# Side-chain swaps in a minibinder against glycine cleavage system H protein

The binder covered a patch of strands and adjoining loops on the glycine cleavage system H protein from Pseudomonadota, a surface where arginines and lysines lay among serines and aliphatic residues. The design was a 75-residue minibinder that met this patch with its first helix, the following loop and part of its second helix.

Target sequence: MERFAPDFPSDLLYHVEHQVWARVDAPDLVTVGITALGIRLSGEVYMCRAKPVGTAVEQGRSIGVVELAKSIVSVKAPLSGTVVEANAALAQRPELVHRDPYGDGWIARLRPAALEAERAALVSGPAVLAAMAGHARLYRIEMDHA

Starting binder sequence: SMTPKQILDEVRERISDYADGGDGSSQQLLNQMRDLKEQADPETKKRVQIIIKAFEKVKGLPKDEIKKIMMKLFQ

A model of the two together, with the target as the first chain:
């Protein structure tokens, strides 16, 4: 059984199944990235690209892609909306996604289309640790210091 | 390992990313779909191969037309 020390900032909304986070920076601006647990499950990121600015995305559909050692996988949007910014630093430093997932490793910013309605699919606050522990256990990872 | 649904969902999302103006080439998309196909069970391989052949026929069209045509295969 592998182990994982909890690393889930308290100010974020989490889509547990897809292992993405959303930070509500303003009513019309949300920053999106991959959780530390998602990185633990997928491994190092060699390329990361958000969909182009202006693209409409739906909750649970692709907002971008990451290249891992032997695969390319989609990053799923935690909320529906329009891409308003892609993290330009990732073109030269894609490792920020796994080295600083909650900081400089953000992937895209959205103008959300239905934030309050779609918040129901996201987990925040005290429920986050138990939800993430349950998810990690599906992949044989035990959450430390729960 | 990916389930049949996960493989087909990922094939769909790769096509959507290509069509939405990503900087990947049609050959990169074909390679991604072939890699997903090789991970699939025999029935899903047949389905992904049909999708690949459809893409090869339409890859010369404008990307918005490609998206319209290809997304119908997932309905």
């Amino acid at each position: 059984m592998e182990r994982f020390a909890p690393d889930f900032p308290s100010d974020l909304l989490y889509h547990v199944e897809h292992q993405v986070w959303a930070r509500v920076d303003a009513p019309d601006l949300v920053t999106v990235g991959i959780t530390a647990l998602g990185i633990r499950l997928s491994g190092e990121v060699y390329m990361c690209r958000a969909k182009p600015v202006g693209t409409a995305v739906e909750q649970g559909r692709s907002i971008g892609v990451v290249e891992l050692a032997k695969s390319i996988v989609s990053v799923k949007a935690p909320l529906s909306g329009t891409v308003v910014e892609a993290n330009a630093a990732l073109a030269q430093r894609p490792e920020l996604v796994h080295r600083d997932p909650y900081g400089d490793g953000w992937i895209a910013r959205l103008r959300p289309a239905a934030l309050e309605a779609e918040r129901a699919a996201l987990v925040s606050g005290p429920a986050v640790l138990a939800a993430m522990a349950g998810h990690a256990r599906l992949y044989r990872i035990e959450m430390d210091h729960a | 390992s990916m389930t049949p649904k996960q493989i087909l969902d990922e094939v769909r999302e790769r096509i959507s990313d290509y069509a939405d103006g990503g900087d990947g080439s049609s050959q990169q998309l074909l390679n991604q779909m072939r890699d997903l196909k090789e991970q699939a069970d025999p029935e899903t391989k047949k389905r992904v191969q049909i999708i690949i052949k459809a893409f090869e026929k339409v890859k010369g069209l404008p990307k918005d037309e490609i998206k319209k045509i290809m997304m119908k295969l997932f309905q």

Every structure and every effect on binding described here was computed rather than measured. Each variant was made from the running best and compared with it, and a swap was carried forward only where stated.

Variant 1. R12A shortened an arginine in the binder's first helix that had rested against target R61 despite their like charges. The resulting design was predicted to be a looser binder than the running best. It had no reliable placement on the target, but alanine was presumably too short to preserve the packing.

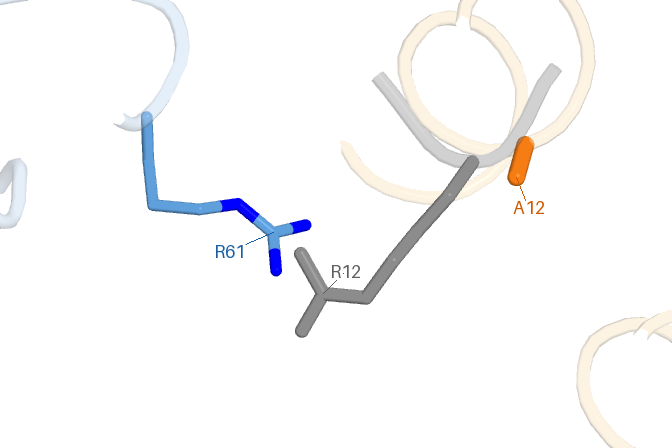
R12A is shown beside target R61, with the old side chain in gray, the new one in orange and the target in blue. Throughout, dashed lines are the polar contacts of just the one model drawn; the description keeps to bonds found in a majority of the models.

Variant 2. E13R reversed the charge of a first-helix glutamate that had packed against target R61 and S62, forming a salt bridge with R61 and a hydrogen bond to the S62 backbone. The variant was predicted to bind worse. Its position was uncertain, though the likely cost was replacing an attraction to R61 with a repulsion.

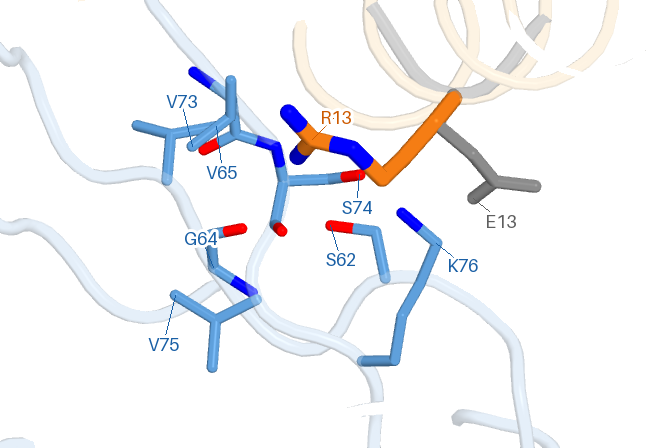
E13R is laid onto the earlier design's pose, near target S62, G64, V65 and V73 through K76.

Variant 3. D23R replaced an aspartate in the binder's loop that had formed a salt bridge with target R49. The swap was a computed setback for binding. No dependable contacts emerged, but an arginine could not have kept that bridge and may have repelled R49.

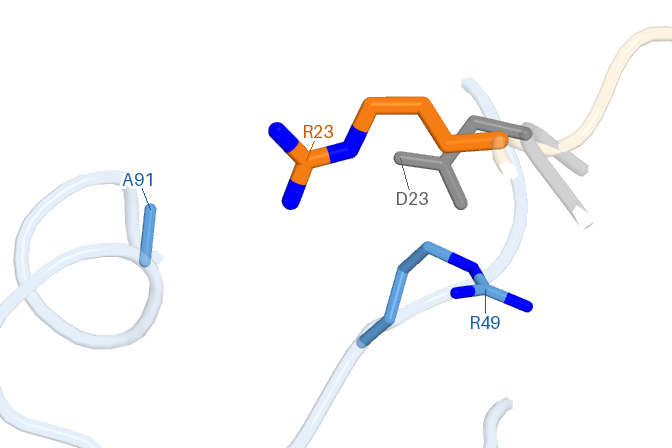
D23R is shown with target R49 and A91.

Variant 4. E13F put an aromatic ring in place of the binder glutamate that had engaged target R61 and S62. The result was modelled as a looser binder than the running best, with no settled pose. Phenylalanine offered neither a charge for R61 nor an acceptor for the S62 backbone, which suggested that bulk could not replace those polar contacts.

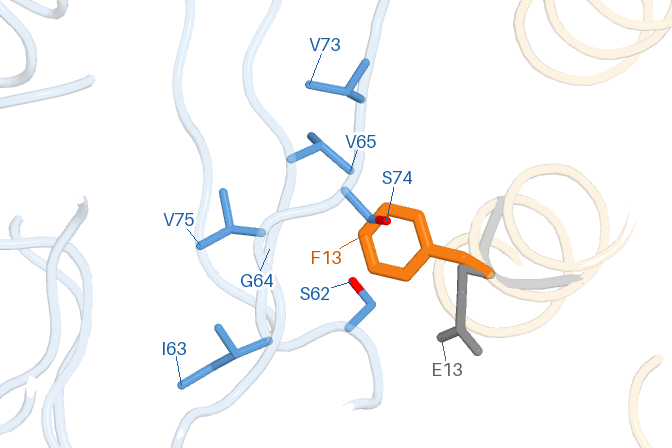
E13F is overlaid on the earlier design's pose, with target S62 through V65 and V73 through V75.

Variant 5. D17F exchanged a first-helix aspartate, salt-bridged to target R49, for phenylalanine. The variant was predicted to bind far better and became the running best. The ring lay against target R49, K51, G64 and V65, and binder R14 gained a hydrogen bond to the backbone of target I72. Glycine leaves room above a strand, while valine and the stems of arginine and lysine supply nonpolar surface, so the ring probably filled a site that aspartate had left largely uncovered.

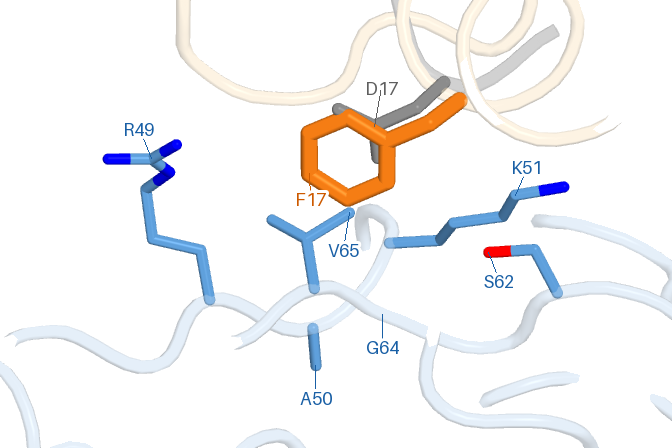
D17F is shown among target R49, A50, K51, S62, G64 and V65.

Variant 6. G24I added a branched side chain at a binder loop position that had made no lasting contact with the target. The swap was a predicted improvement for binding and was carried forward with D17F. I24 only grazed target R49, while binder R14 gained a hydrogen bond to target S74. So light a touch hardly explained the gain, and an indirect effect on the loop's shape was possible.

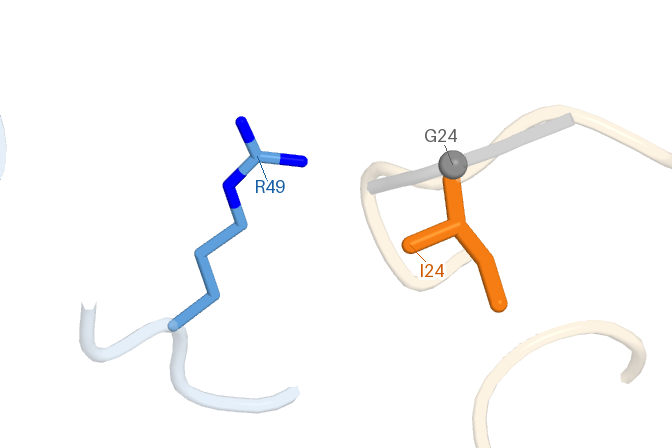
G24I is shown with target R49.

Variant 7. R12Q put a neutral amide where the binder's arginine had leaned on target R61. The resulting design was expected to be a looser binder than the running best. Q12 hydrogen-bonded to R61, but target S74 lost its packing with binder E10 and its hydrogen bond from binder R14. Relieving the like-charge pairing apparently did not make up for losing the arginine's packing.

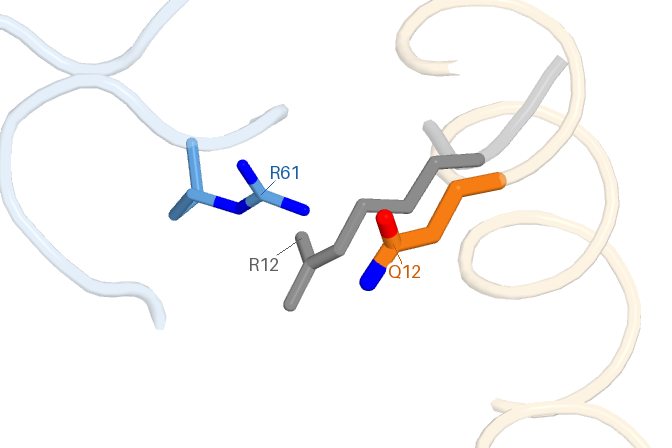
R12Q is shown next to target R61.

Variant 8. G21P replaced a glycine in the binder's loop that had only brushed target P52. The variant was predicted to bind far worse and could not be placed with confidence. That faint contact did not account for so large a loss. Proline restricts the backbone and may have prevented a turn that glycine allowed.

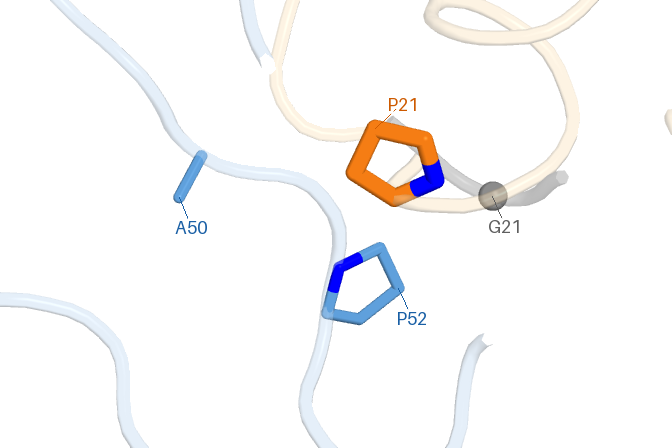
G21P is shown with target A50 and P52.

Variant 9. R12K kept the positive charge of the binder residue lying against target R61 but changed its shape. In the calculations, this was a large setback for binding. K12 stayed near R61 without packing against it, and binder R14 lost its hydrogen bond to target S74. Together with the alanine and glutamine results, this suggested that arginine's flat guanidinium group made a useful contact, whereas lysine retained only the repulsion.

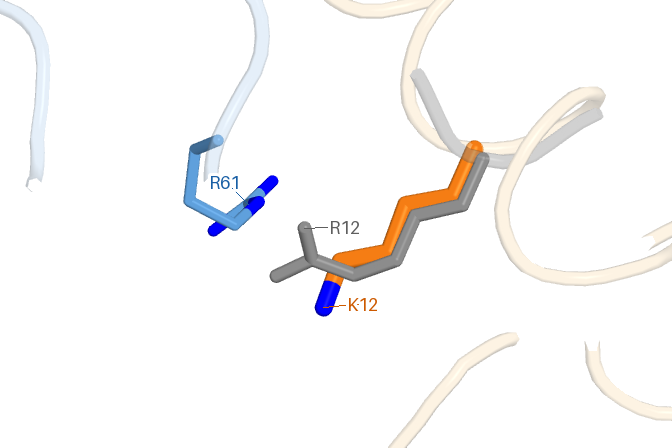
R12K is shown beside target R61.

Variant 10. F17R substituted arginine for the binder ring that had covered target R49, K51, G64 and V65. The result was predicted to be a much looser binder than the running best. No trustworthy pose emerged, but the swap probably sacrificed the ring's fit while bringing a positive charge between R49 and K51.

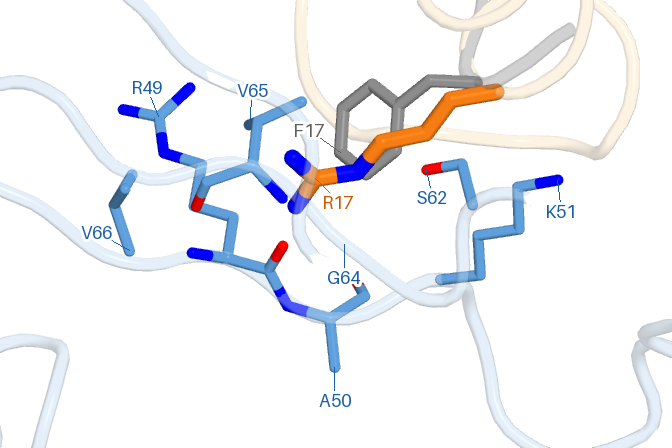
F17R is laid onto the earlier design's pose, among target R49 through K51, S62 and G64 through V66.

Variant 11. R14K changed a first-helix arginine that had packed against target I72 and hydrogen-bonded to the I72 backbone and to S74. The variant was computed to bind far worse. K14 kept only the backbone hydrogen bond, and binder E10 no longer packed against target S74. The loss of close packing along this strand was a plausible cause, and positive charge alone was evidently not enough.

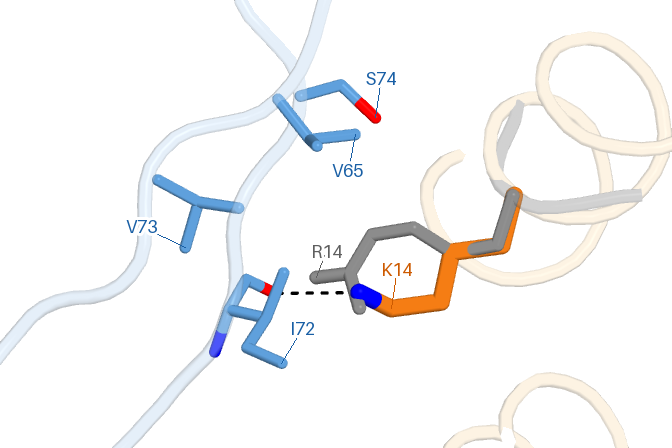
R14K is shown with target V65, I72, V73 and S74.

Variant 12. F17H placed a smaller, more polar ring where the binder's phenylalanine had met target R49, K51, G64 and V65. The swap was a large predicted setback for binding and left the arrangement of the complex uncertain. Since aspartate and arginine had also fared poorly here, the site appeared to favor a large hydrophobic side chain, with aromatic character alone being insufficient.

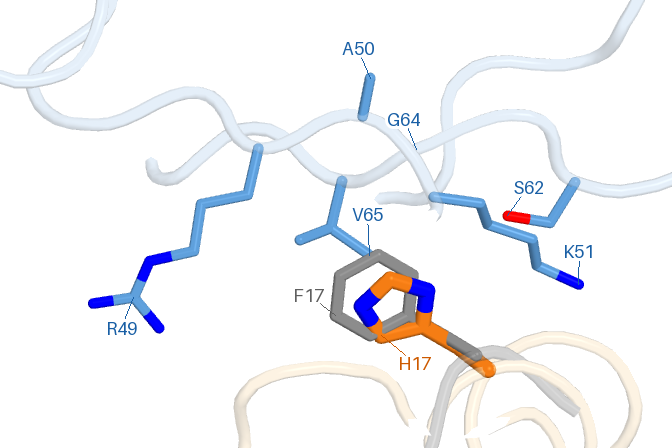
F17H is shown among target R49, A50, K51, S62, G64 and V65.

Variant 13. Q32A trimmed a glutamine in the binder's second helix that had rested on target I72. The resulting design was modelled as a much looser binder than the running best. A32 made no consistent contact with the target, and binder R14 lost its hydrogen bond to target S74. The second helix probably needed a longer side chain to reach I72 and support that side of the interface.

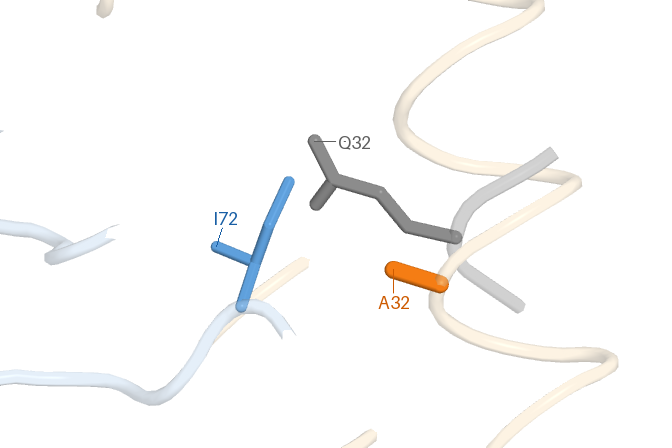
Q32A is shown with target I72.

Variant 14. E13Q neutralized the binder glutamate that by then lay against target R61, S62 and K76, with a salt bridge to R61 and a hydrogen bond to the S62 backbone. The variant was predicted to bind far worse, and its contacts could not be assigned reliably. Glutamine nearly matches glutamate in size and can still form hydrogen bonds, so the negative charge was the likeliest requirement, in keeping with E13R and E13F.

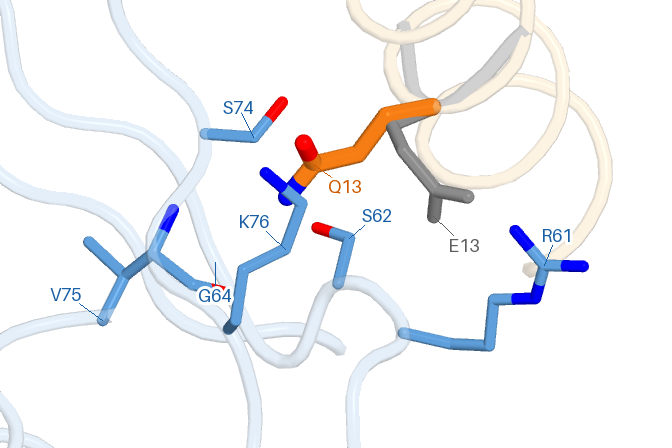
E13Q is overlaid on the earlier design's pose, near target R61, S62, G64 and S74 through K76.

Variant 15. D20I put a hydrophobic side chain in place of a first-helix aspartate that had touched target K51 and T55 and formed a salt bridge with K51. The swap was a large computed setback for binding. The binder found no convincing position, and losing the charge partner for K51 was a reasonable explanation.

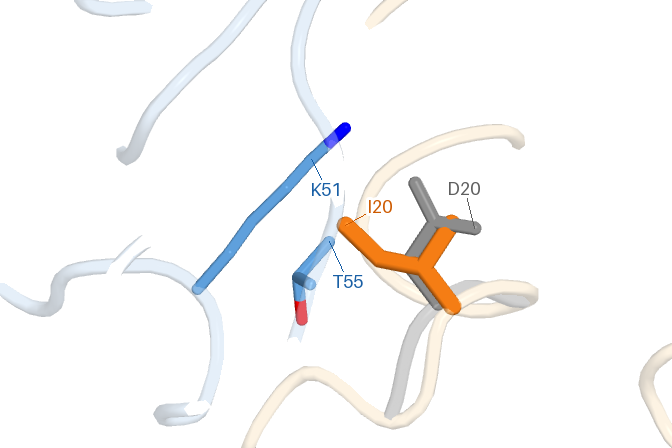
D20I is laid onto the earlier design's pose, beside target K51 and T55.

Variant 16. R14L replaced the binder arginine that had lain against target I72 and donated hydrogen bonds to its backbone and to S74. The resulting design was predicted to be a much tighter binder than the running best and took its place. L14 packed against target I72 and S74. Binder E13 added hydrogen bonding to target S62, including through its own backbone, and binder F17 reached target A50. Set beside R14K, this suggested that snug nonpolar packing mattered more here than hydrogen bonds, and that leucine let the helix settle more closely.

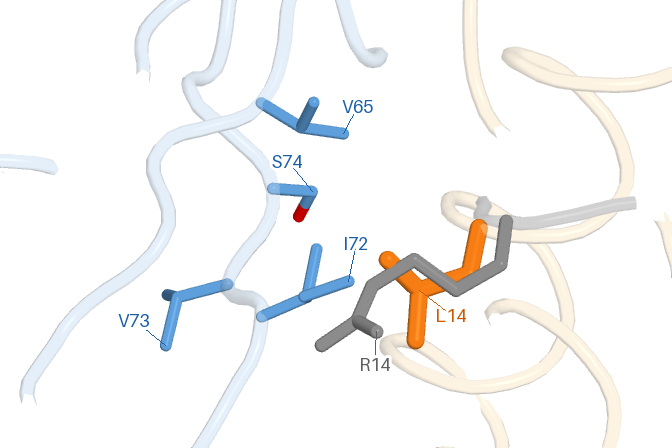
R14L is shown with target V65, I72, V73 and S74.

Variant 17. E10K reversed the charge of a first-helix glutamate that had packed against target S74, hydrogen-bonded to its side chain and backbone, and formed a salt bridge with target K76. The variant was expected to bind far worse and had no well-defined pose. Lysine could not accept those hydrogen bonds and probably repelled K76.

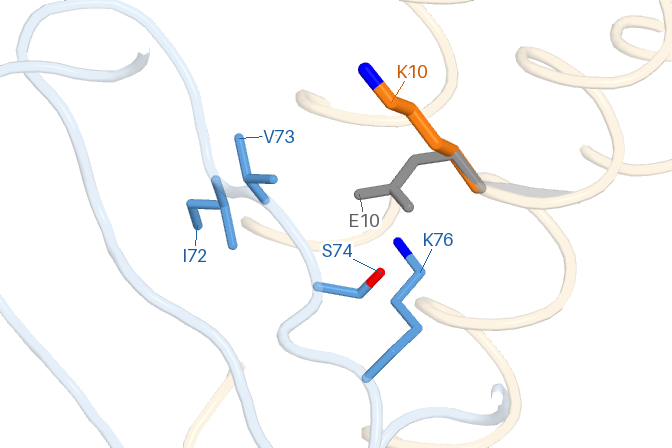
E10K is overlaid on the earlier design's pose, with target I72, V73, S74 and K76.

Variant 18. Q32H exchanged the binder glutamine that by then touched target S71 and I72 and hydrogen-bonded to the I72 backbone. The swap was a predicted setback for binding. H32 kept only the packing against I72, while target S74 gained packing from binder E13 and lost it from binder E10. The rigid ring seemed able to reach the strand but unable to reproduce the flexible amide's hydrogen bond.

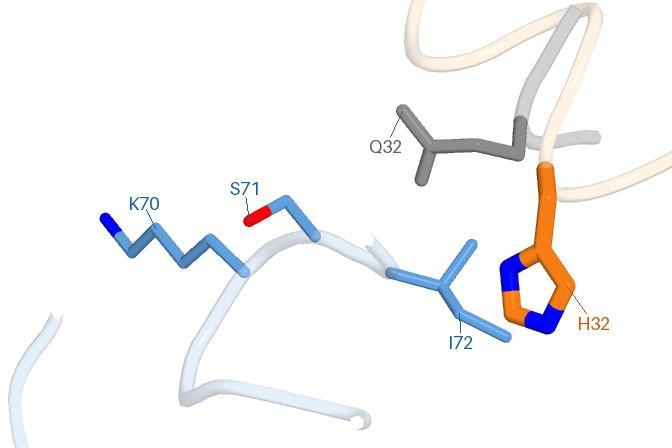
Q32H is shown with target K70, S71 and I72.

The best design overall was variant 16, which carried R14L/D17F/G24I. It was predicted to bind far better than the starting design, and its interface was modelled with confidence.

Final binder sequence: SMTPKQILDEVRELISFYADGGDISSQQLLNQMRDLKEQADPETKKRVQIIIKAFEKVKGLPKDEIKKIMMKLFQ

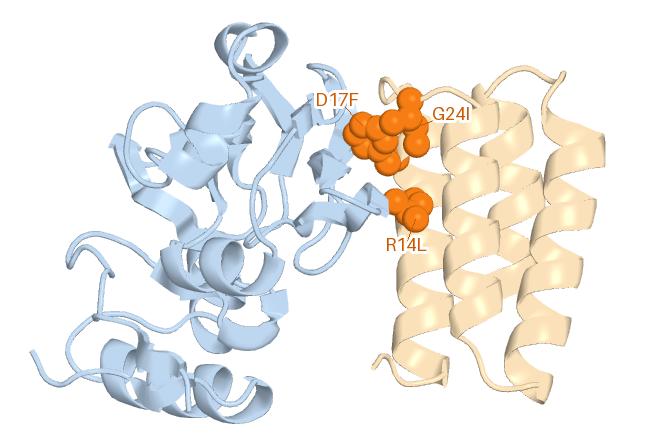
The whole final complex is shown with the target in pale blue, the binder in pale orange and the side chains that differ from the start as orange spheres.

The predictions favored a helix that laid hydrophobic side chains on the target's strands and met the surrounding basic residues with acidic ones. The largest gains came from phenylalanine at binder position 17, over target R49, A50, K51, G64 and V65, and from leucine at position 14, against target I72 and S74. Around them, binder E10, E13, D20 and D23 paired with target K76, R61, K51 and R49, respectively. Arginine was the best residue tried at binder position 12, where it packed against target R61, and glutamine was the best at position 32, where it reached target S71 and I72. In the binder's loop, isoleucine was preferred to glycine at position 24, although it made little direct contact.

The changes to avoid, by the same predictions, were neutralizing or reversing the acids at binder positions 10, 13, 20 and 23 in the ways tried, placing polar or charged residues at 14 or 17, shortening 12 or 32, and putting proline at 21. Even lysine for arginine or glutamine for glutamate was costly, so the target appeared to want the shape of each side chain matched as closely as its charge.